# Designing a minibinder against a Paludibacterium peptidase domain

The target is the Peptidase S24/S26A/S26B/S26C domain-containing protein from Paludibacterium denitrificans.

Target sequence: MERPSLRLIPRATLTIAERLWAKRHGYKKESLFSIVASGDSMEPTIPNGASLIVHRQQEIANGKVHVICRGNECYVKRLYKQMDGSVTIHSDNEKLYREINAKPDDPDTLHVVGLVVSVSFNI

Starting binder: MEVEIYEKDGKIYVKYEDGILVFDKKTKKLLENNDPLPKNAEMFEILLKVIDTLEKKGIEYVPEIKA

Backbone model:
Amino acid sequence: MERPSLRLIPRATLTIAERLWAKRHGYKKESLFSIVASGDSMEPTIPNGASLIVHRQQEIANGKVHVICRGNECYVKRLYKQMDGSVTIHSDNEKLYREINAKPDDPDTLHVVGLVVSVSFNI
Amino acid sequence: MEVEIYEKDGKIYVKYEDGILVFDKKTKKLLENNDPLPKNAEMFEILLKVIDTLEKKGIEYVPEIKA
């Protein structure tokens, strides 16, 4: 053990600004996590390399951006609930990416990991 | 899928079946990243537990997820 120490460590996954933002919006710190988005499918909303704060929840917030898993991959996508129980998986970069409609009986089950509640990036 | 998290020689290891993360315990910097991207909800649940465990050790891990 190189250097054991007693540490009074705040929640290290969030910056000071992110903690103030979470408090202002009523989110519990332990229900949040951060990811880095890779790719251009959610441009211009989410640039490649943007830092995202995600609230852990399985509920779909209609028309909002979520972290989901489907098939053999996990993604950051916008979700729309449809009246027939299906979910439209929408990429905001509409010129380059097509929508996918996930039906309730689809063998590739849609799993919602959480709701994206903040996007930040360096200019 | 099983994950081992252990400390050795001033480093913290997160060992997956087919991948590894290594952090310097003192500086908290990521030294090696061969982390398999989560392929499904089960793997993502494991990733969240890894994030929570590392947070308790004072280490921030921010995984990359495909947009």

Every structure and effect described here is a computed prediction, and none comes from measurement.

## Trial 1: Lys25Gln and Glu55Tyr

Problem: What happens with Lys25Gln in a binder loop and Glu55Tyr in its helix?

Solution: The pair is predicted to weaken binding. Binder Glu55 rests against target Thr13, which the bulkier tyrosine only grazes, and the binder shifts position. Residue 25 has no lasting target contact either way. The starting design remains the template, the best design so far.

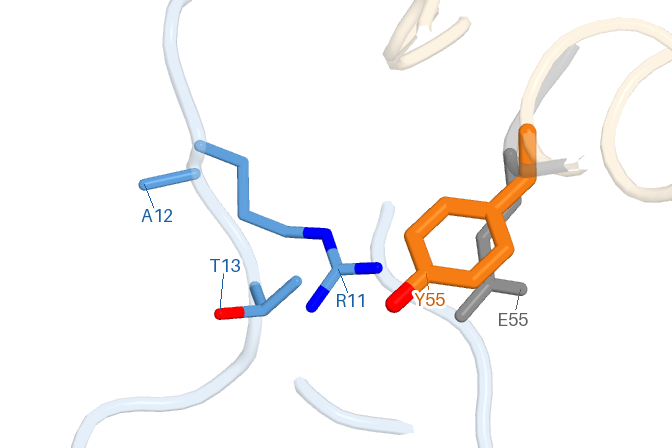
Glu55Tyr near target Arg11, Ala12 and Thr13, with the old side chain gray, the new one orange and target residues blue. The close-ups each come from a single predicted structure, whose polar contacts are dashed; the text goes by what most predictions agree on, which may be fewer bonds.

## Trial 2: Asp35Ala and Ile65Val

Problem: How does the binder respond to Asp35Ala in a loop and Ile65Val in its last strand?

Solution: These mutations are expected to enhance affinity, and both enter the template. Like isoleucine, binder Val65 nestles against target Ile35, Tyr75 and Val76 and forms backbone hydrogen bonds with Val36 and Ser38. Binder residue 35 stays free of the target, while Glu55 leaves target Thr13 for a salt bridge with Lys29. Neither mutation can be credited alone.

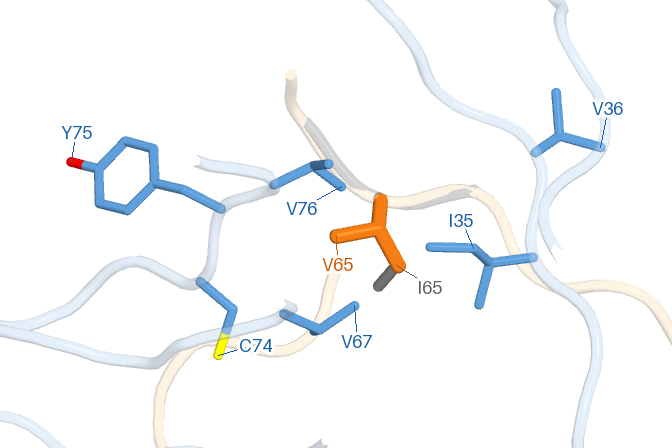
Ile65Val among target Ile35, Tyr75 and Val76.

## Trial 3: Ile20Leu

Problem: Does Ile20Leu, in the binder's third strand, matter?

Solution: Predicted affinity is essentially unchanged, so the template stays. Neither of these similar hydrophobic residues engages the target.

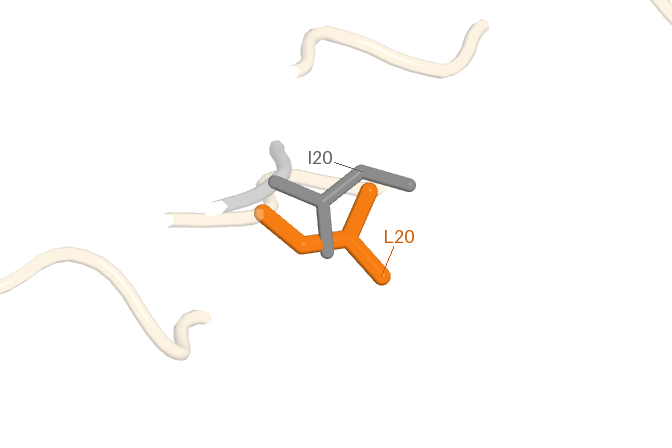
Ile20Leu, with no target residue near enough to draw.

## Trial 4: Leu48Phe

Problem: What does Leu48Phe do in the binder's helix?

Solution: It brings a large predicted loss and is dropped. Both side chains lie against target Phe33 and Arg56, while binder Glu55 switches its salt bridge from target Lys29 to Arg11. The contacts do not explain the loss well, though the rigid ring may fit less comfortably than leucine.

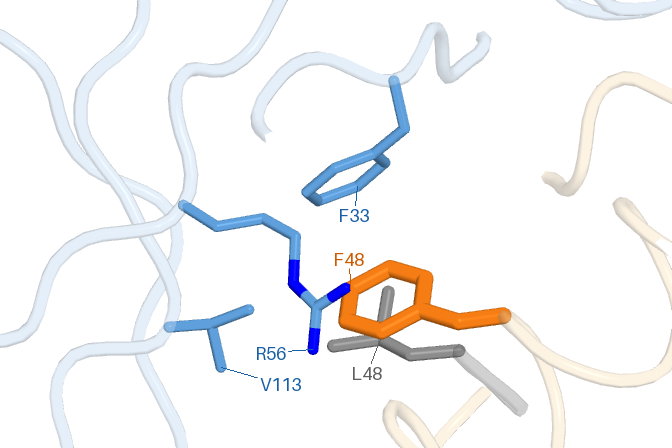
Leu48Phe beside target Phe33, Arg56 and Val113.

## Trial 5: Phe44Ile

Problem: How does Phe44Ile, one helical turn earlier, fare?

Solution: It is expected to reduce affinity sharply and is rejected. Binder Phe44 spans a hydrophobic patch of target Phe33, Val67, Cys69, Cys74 and Val113. Isoleucine reaches only Cys74 and Val113, suggesting that the broad ring suits this surface. Binder Ala41 also loses touch with target His111.

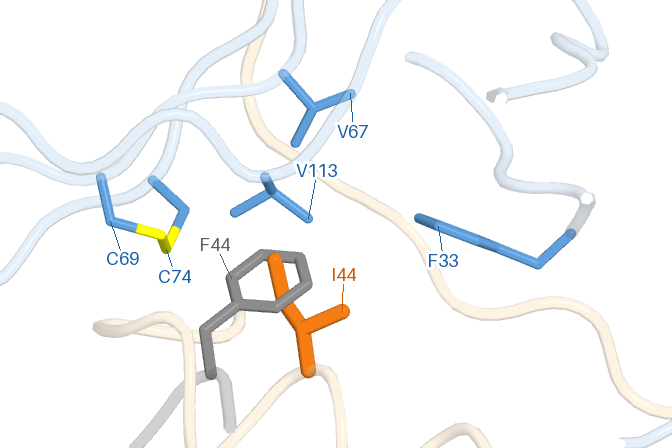
Phe44Ile against target Phe33, Val67, Cys69, Cys74 and Val113.

## Trial 6: Asp52Ser and Ala67Asn

Problem: What follows from Asp52Ser in the binder's helix and Ala67Asn at its C-terminus?

Solution: Binding is predicted to weaken greatly, and neither is kept. Serine gives up binder Asp52's salt bridge with target Arg56, although binder Glu45 takes it over. Asn67 adds packing and hydrogen bonds around target Ala37 to Met42. Either mutation could be responsible, but extra contacts do not guarantee a predicted gain.

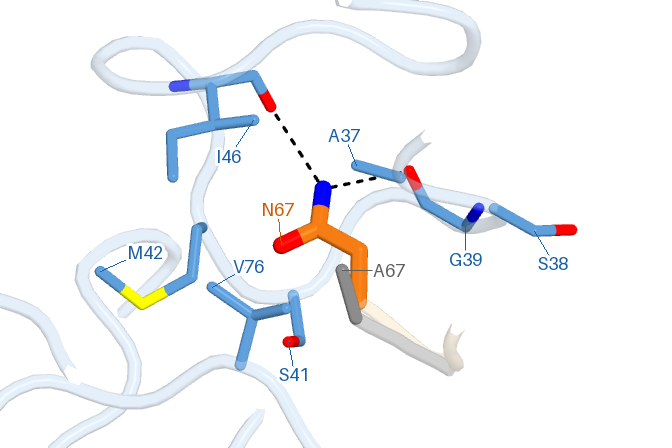
Ala67Asn near target Ser38, Gly39, Ser41 and Met42.

## Trial 7: Pro38Ser and Asn40Phe

Problem: What do Pro38Ser and Asn40Phe do in the loop before the binder's helix?

Solution: The result is a predicted loss, leaving the template as it is. The original residues both brush target Cys74. In the shifted complex, binder Ser38 meets target Asn72 and Phe40 skims Leu6. Binder Lys39 loses its backbone hydrogen bond with target Glu73, perhaps because the loop changes shape.

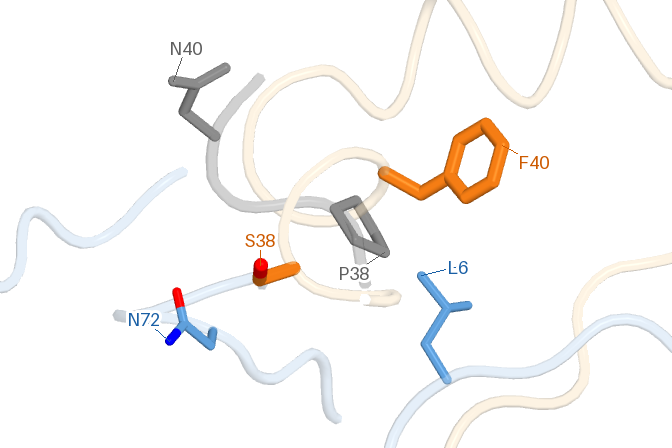
Asn40Phe and Pro38Ser near target Leu6 and Asn72, with the old binder overlaid on the new pose.

## Trial 8: Phe44Gly

Problem: What happens when Phe44Gly removes a side chain from the binder's helix?

Solution: It is expected to reduce affinity and is set aside. Glycine retains only faint contact with target Cys69 and Val113 in the hydrophobic patch. The binder moves, and its Leu21, Asn33 and Ala35 find target Leu6 or Leu8. That may partly compensate, since the predicted loss is smaller than with isoleucine.

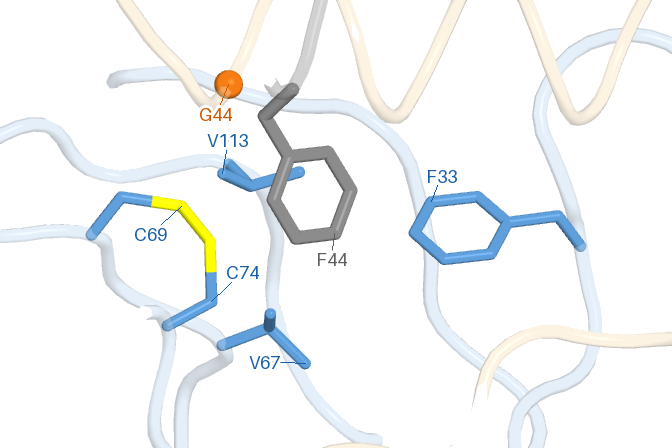
Phe44Gly facing target Phe33, Val67, Cys69, Cys74 and Val113.

## Trial 9: Asn40Arg

Problem: What is the effect of Asn40Arg in the binder's loop?

Solution: A large predicted loss rules it out. Asparagine lightly touches target Cys69 and Cys74, and arginine does likewise while also brushing Asn72. So small a difference leaves the outcome unexplained.

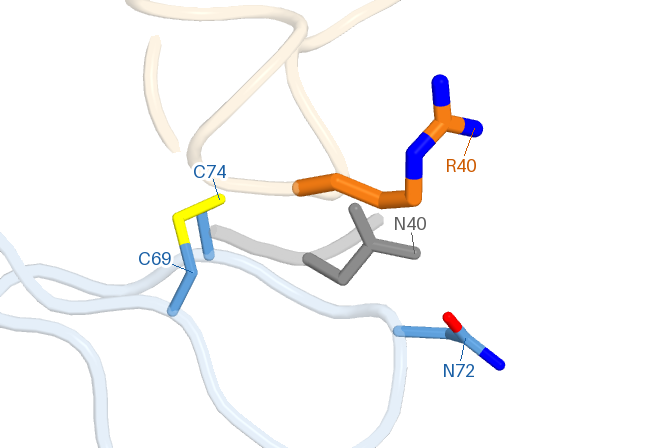
Asn40Arg near target Cys69, Asn72 and Cys74.

## Trial 10: Lys39Arg and Ala67Pro

Problem: How does the binder fare with Lys39Arg in that loop and Ala67Pro at its tip?

Solution: The pair is predicted to weaken binding severely and is discarded, with no reliable placement on the target. In the template, binder Lys39 bonds through its backbone to target Glu73, and Ala67 to Ser38 and Ser41. Proline lacks a backbone NH and could disrupt this bonding, though its effect is not isolated.

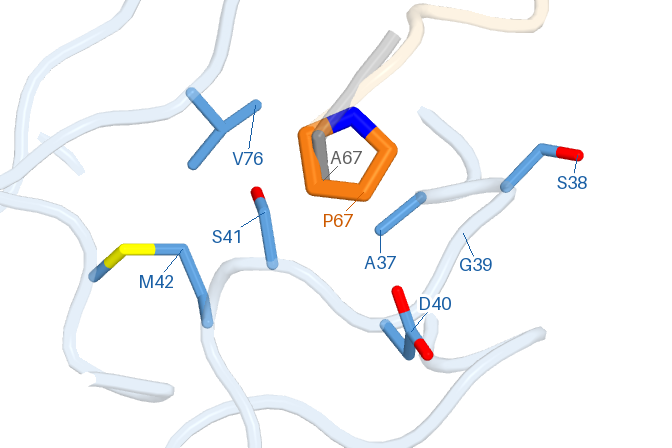
Ala67Pro near target Ser38, Ser41 and Met42.

## Trial 11: Glu55Gln and Val65Pro

Problem: What comes of Glu55Gln in the binder's helix and Val65Pro in its last strand?

Solution: Expected affinity falls steeply, the binding arrangement becomes uncertain, and the template stands. Glutamine removes the charge that pairs binder Glu55 with target Lys29. Proline probably disturbs binder residue 65's backbone pairing with target Val36 and Ser38. Their separate effects are unknown.

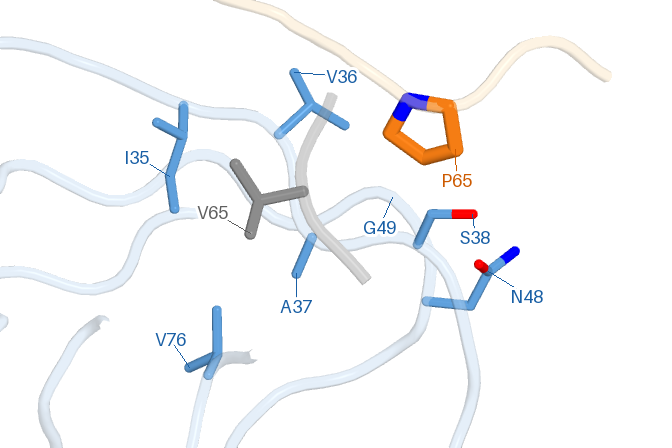
Val65Pro near target Ile35, Val36 and Ser38, with the variant overlaid on the earlier design's pose.

## Trial 12: Val65Gly

Problem: What does Val65Gly do to the binder's last strand?

Solution: It gives a large predicted loss, with no dependable model of the complex, and is not kept. Glycine cannot reproduce valine's packing against target Ile35, Tyr75 and Val76, and its flexibility may loosen the strand.

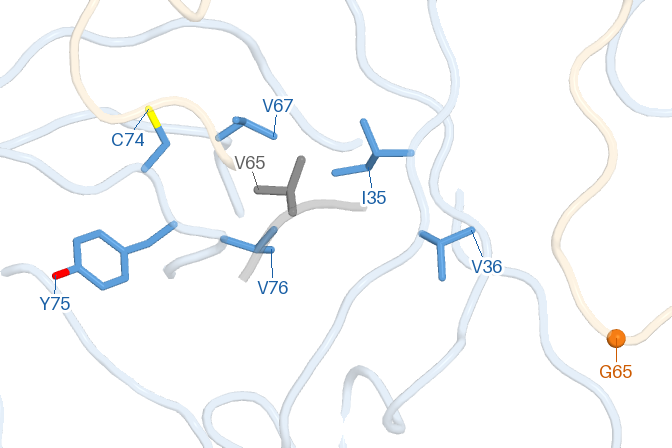
Val65Gly near target Ile35, Tyr75 and Val76, with the variant overlaid on the earlier design's pose.

## Trial 13: Val65Asn

Problem: How does the polar mutation Val65Asn compare?

Solution: It is expected to reduce affinity greatly, again without a reliable placement, so binder Val65 stays. Asparagine is close to valine in size, but its amide probably suits the nonpolar surroundings of target Ile35, Tyr75 and Val76 poorly.

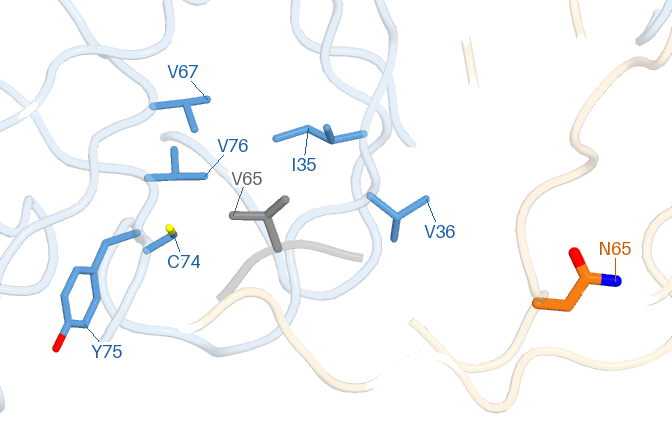
Val65Asn near target Ile35, Tyr75 and Val76, with the variant overlaid on the earlier design's pose.

## Trial 14: Glu55Lys

Problem: What happens when Glu55Lys reverses a charge on the binder's helix?

Solution: It is predicted to strengthen binding and joins the template. Where glutamate pairs with target Lys29, lysine forms a salt bridge with Glu18 and a hydrogen bond to the Leu32 backbone. Its long, positive side chain appears to find better partners. Binder Glu60 also gains contact with target Leu14, and Ala67 gains backbone pairing with Ser41.

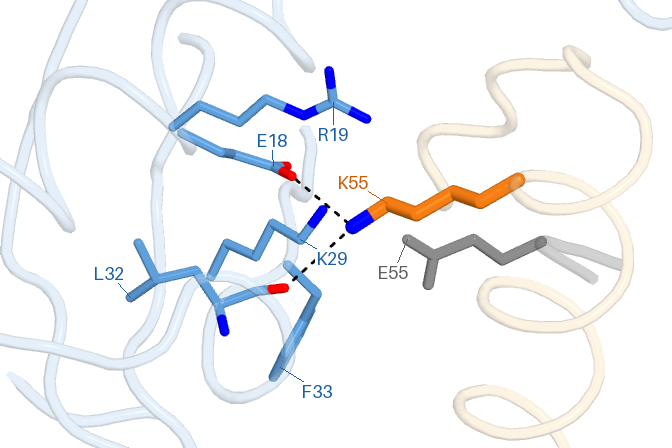
Glu55Lys among target Glu18, Lys29 and Leu32.

## Trial 15: Glu7Thr and Pro38Phe

Problem: What results from Glu7Thr in the binder's first strand and Pro38Phe in a loop?

Solution: The pair brings a predicted loss and is left behind. Binder residue 7 has no persistent target contact, and Phe38 only grazes target Cys74, as proline does. The contacts offer no clear cause, though proline's rigidity may help shape the loop.

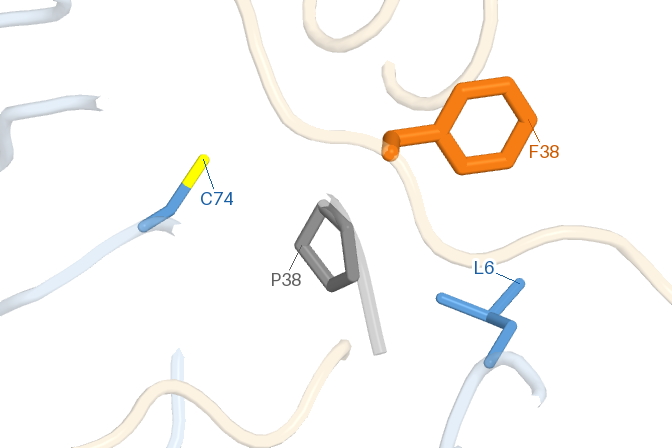
Pro38Phe near target Leu6 and Cys74.

## Trial 16: Lys28Asp and Glu64Val

Problem: How do Lys28Asp in a binder loop and Glu64Val in the last strand fare?

Solution: They are expected to reduce affinity, so the template is retained. Aspartate loses binder Lys28's contact with target Arg11. Binder Glu64 sits against target Ser38, whereas valine only skims Val36 and Ser38. Neighboring binder Val62, Lys66 and Ala67 also shed contacts, suggesting a less snug strand.

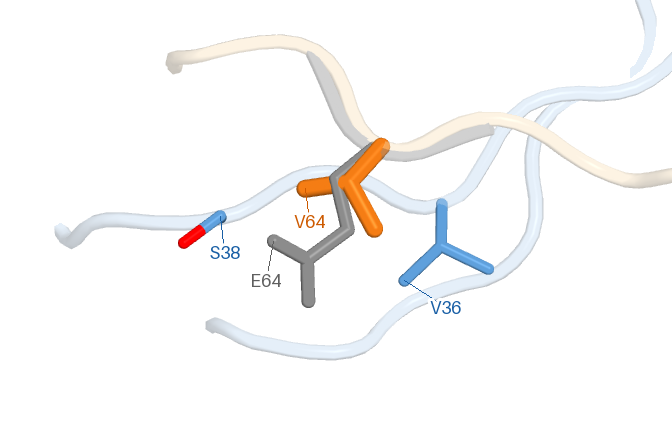
Glu64Val beside target Val36 and Ser38.

## Trial 17: Lys28Met

Problem: What does Lys28Met do in that binder loop?

Solution: It is predicted to weaken binding markedly and is rejected. Methionine lies against target Leu8 instead of Arg11, and the binder repositions. Binder Lys39, Asp52 and Lys55 lose polar contacts with target Glu73, Arg56 and Leu32, respectively. Lysine may help maintain the template's orientation.

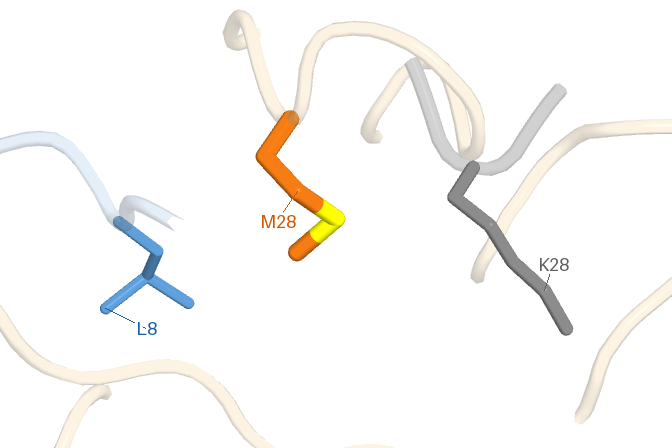
Lys28Met near target Leu8, with the old binder overlaid on the new pose.

## Trial 18: Glu7Ala

Problem: Does Glu7Ala, in the binder's first strand, make a difference?

Solution: Expected affinity stays about level, and the template is unchanged. Neither residue holds a contact with the target, so this glutamate appears dispensable.

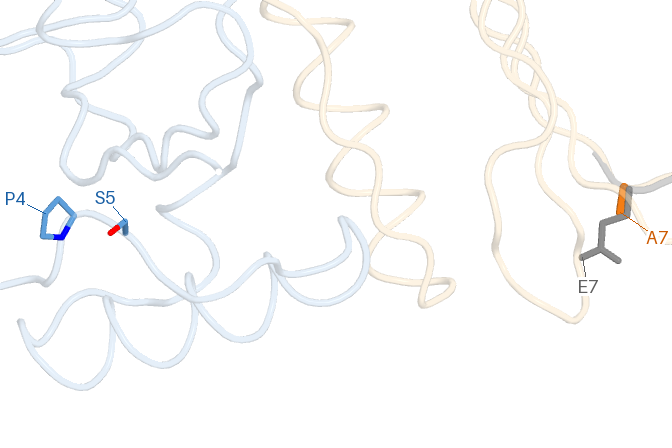
Glu7Ala near target Pro4 and Ser5.

## Trial 19: Thr53Ser and Val65Ile

Problem: What follows from Thr53Ser in the binder's helix and Val65Ile, which restores the starting residue?

Solution: The pair gives a predicted gain and becomes the template. Binder residue 53 remains free of the target, and Ile65 keeps valine's partners. The binder shifts toward the target's N-terminal segment: its Asp18 forms a salt bridge with target Arg3, Leu21 meets Leu8, and Asn33 bonds to the Leu6 backbone. These may outweigh lost contacts, including binder Lys55's bond to target Leu32. Neither mutation's share is isolated.

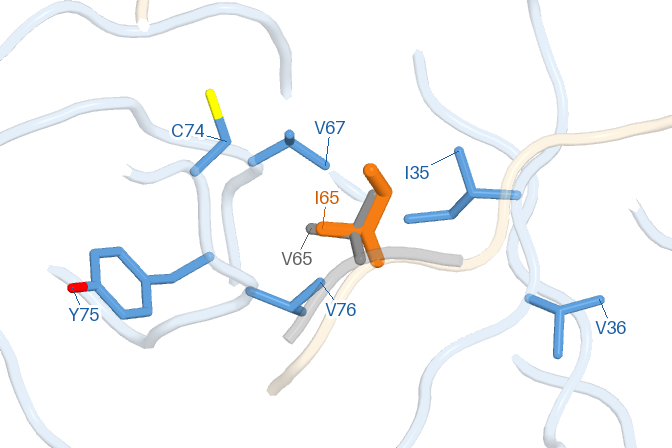
Val65Ile among target Ile35, Tyr75 and Val76.

## The best design

The last template is the best overall, with a confidently modelled interface and much stronger predicted binding than the start. It carries Asp35Ala, Thr53Ser and Glu55Lys.

Final binder: MEVEIYEKDGKIYVKYEDGILVFDKKTKKLLENNAPLPKNAEMFEILLKVIDSLKKKGIEYVPEIKA

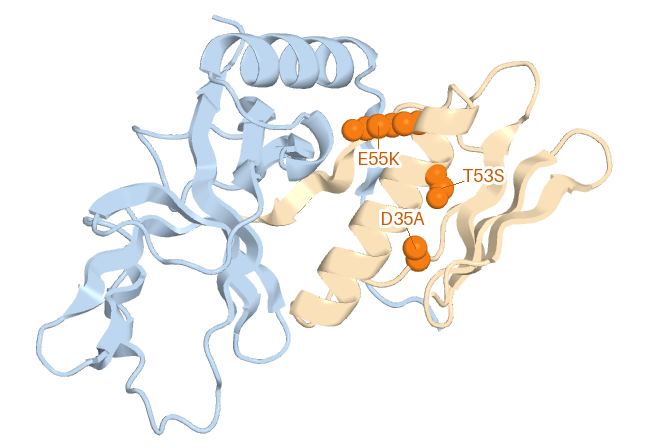
The final complex, with the target pale blue, the binder pale orange and side chains differing from the start as orange spheres.

## What this target wants

The predictions favor a binder strand that pairs through its backbone with target Val36, Ser38 and Val76. Binder position 65 needs a branched hydrophobic side chain, valine or isoleucine, against target Ile35, Tyr75 and Val76. In the final model, binder residues 60 to 64 also pair with the target's N-terminal segment.

On the binder's helix, the predictions favor aromatic Phe44 over the target's hydrophobic patch, Leu48 against target Phe33, and positive Lys55 near target Glu18. They also support keeping binder Lys28 and Asn40 and, less certainly, Pro38, Glu64 and Ala67. Binder positions 7 and 20 tolerate alanine and leucine, respectively.

The models argue against glycine or asparagine at binder position 65, isoleucine or glycine at 44, phenylalanine at 48, arginine at 40 and methionine at 28. Proline at 65 or 67 also looks unfavorable, although each is tested only alongside another mutation.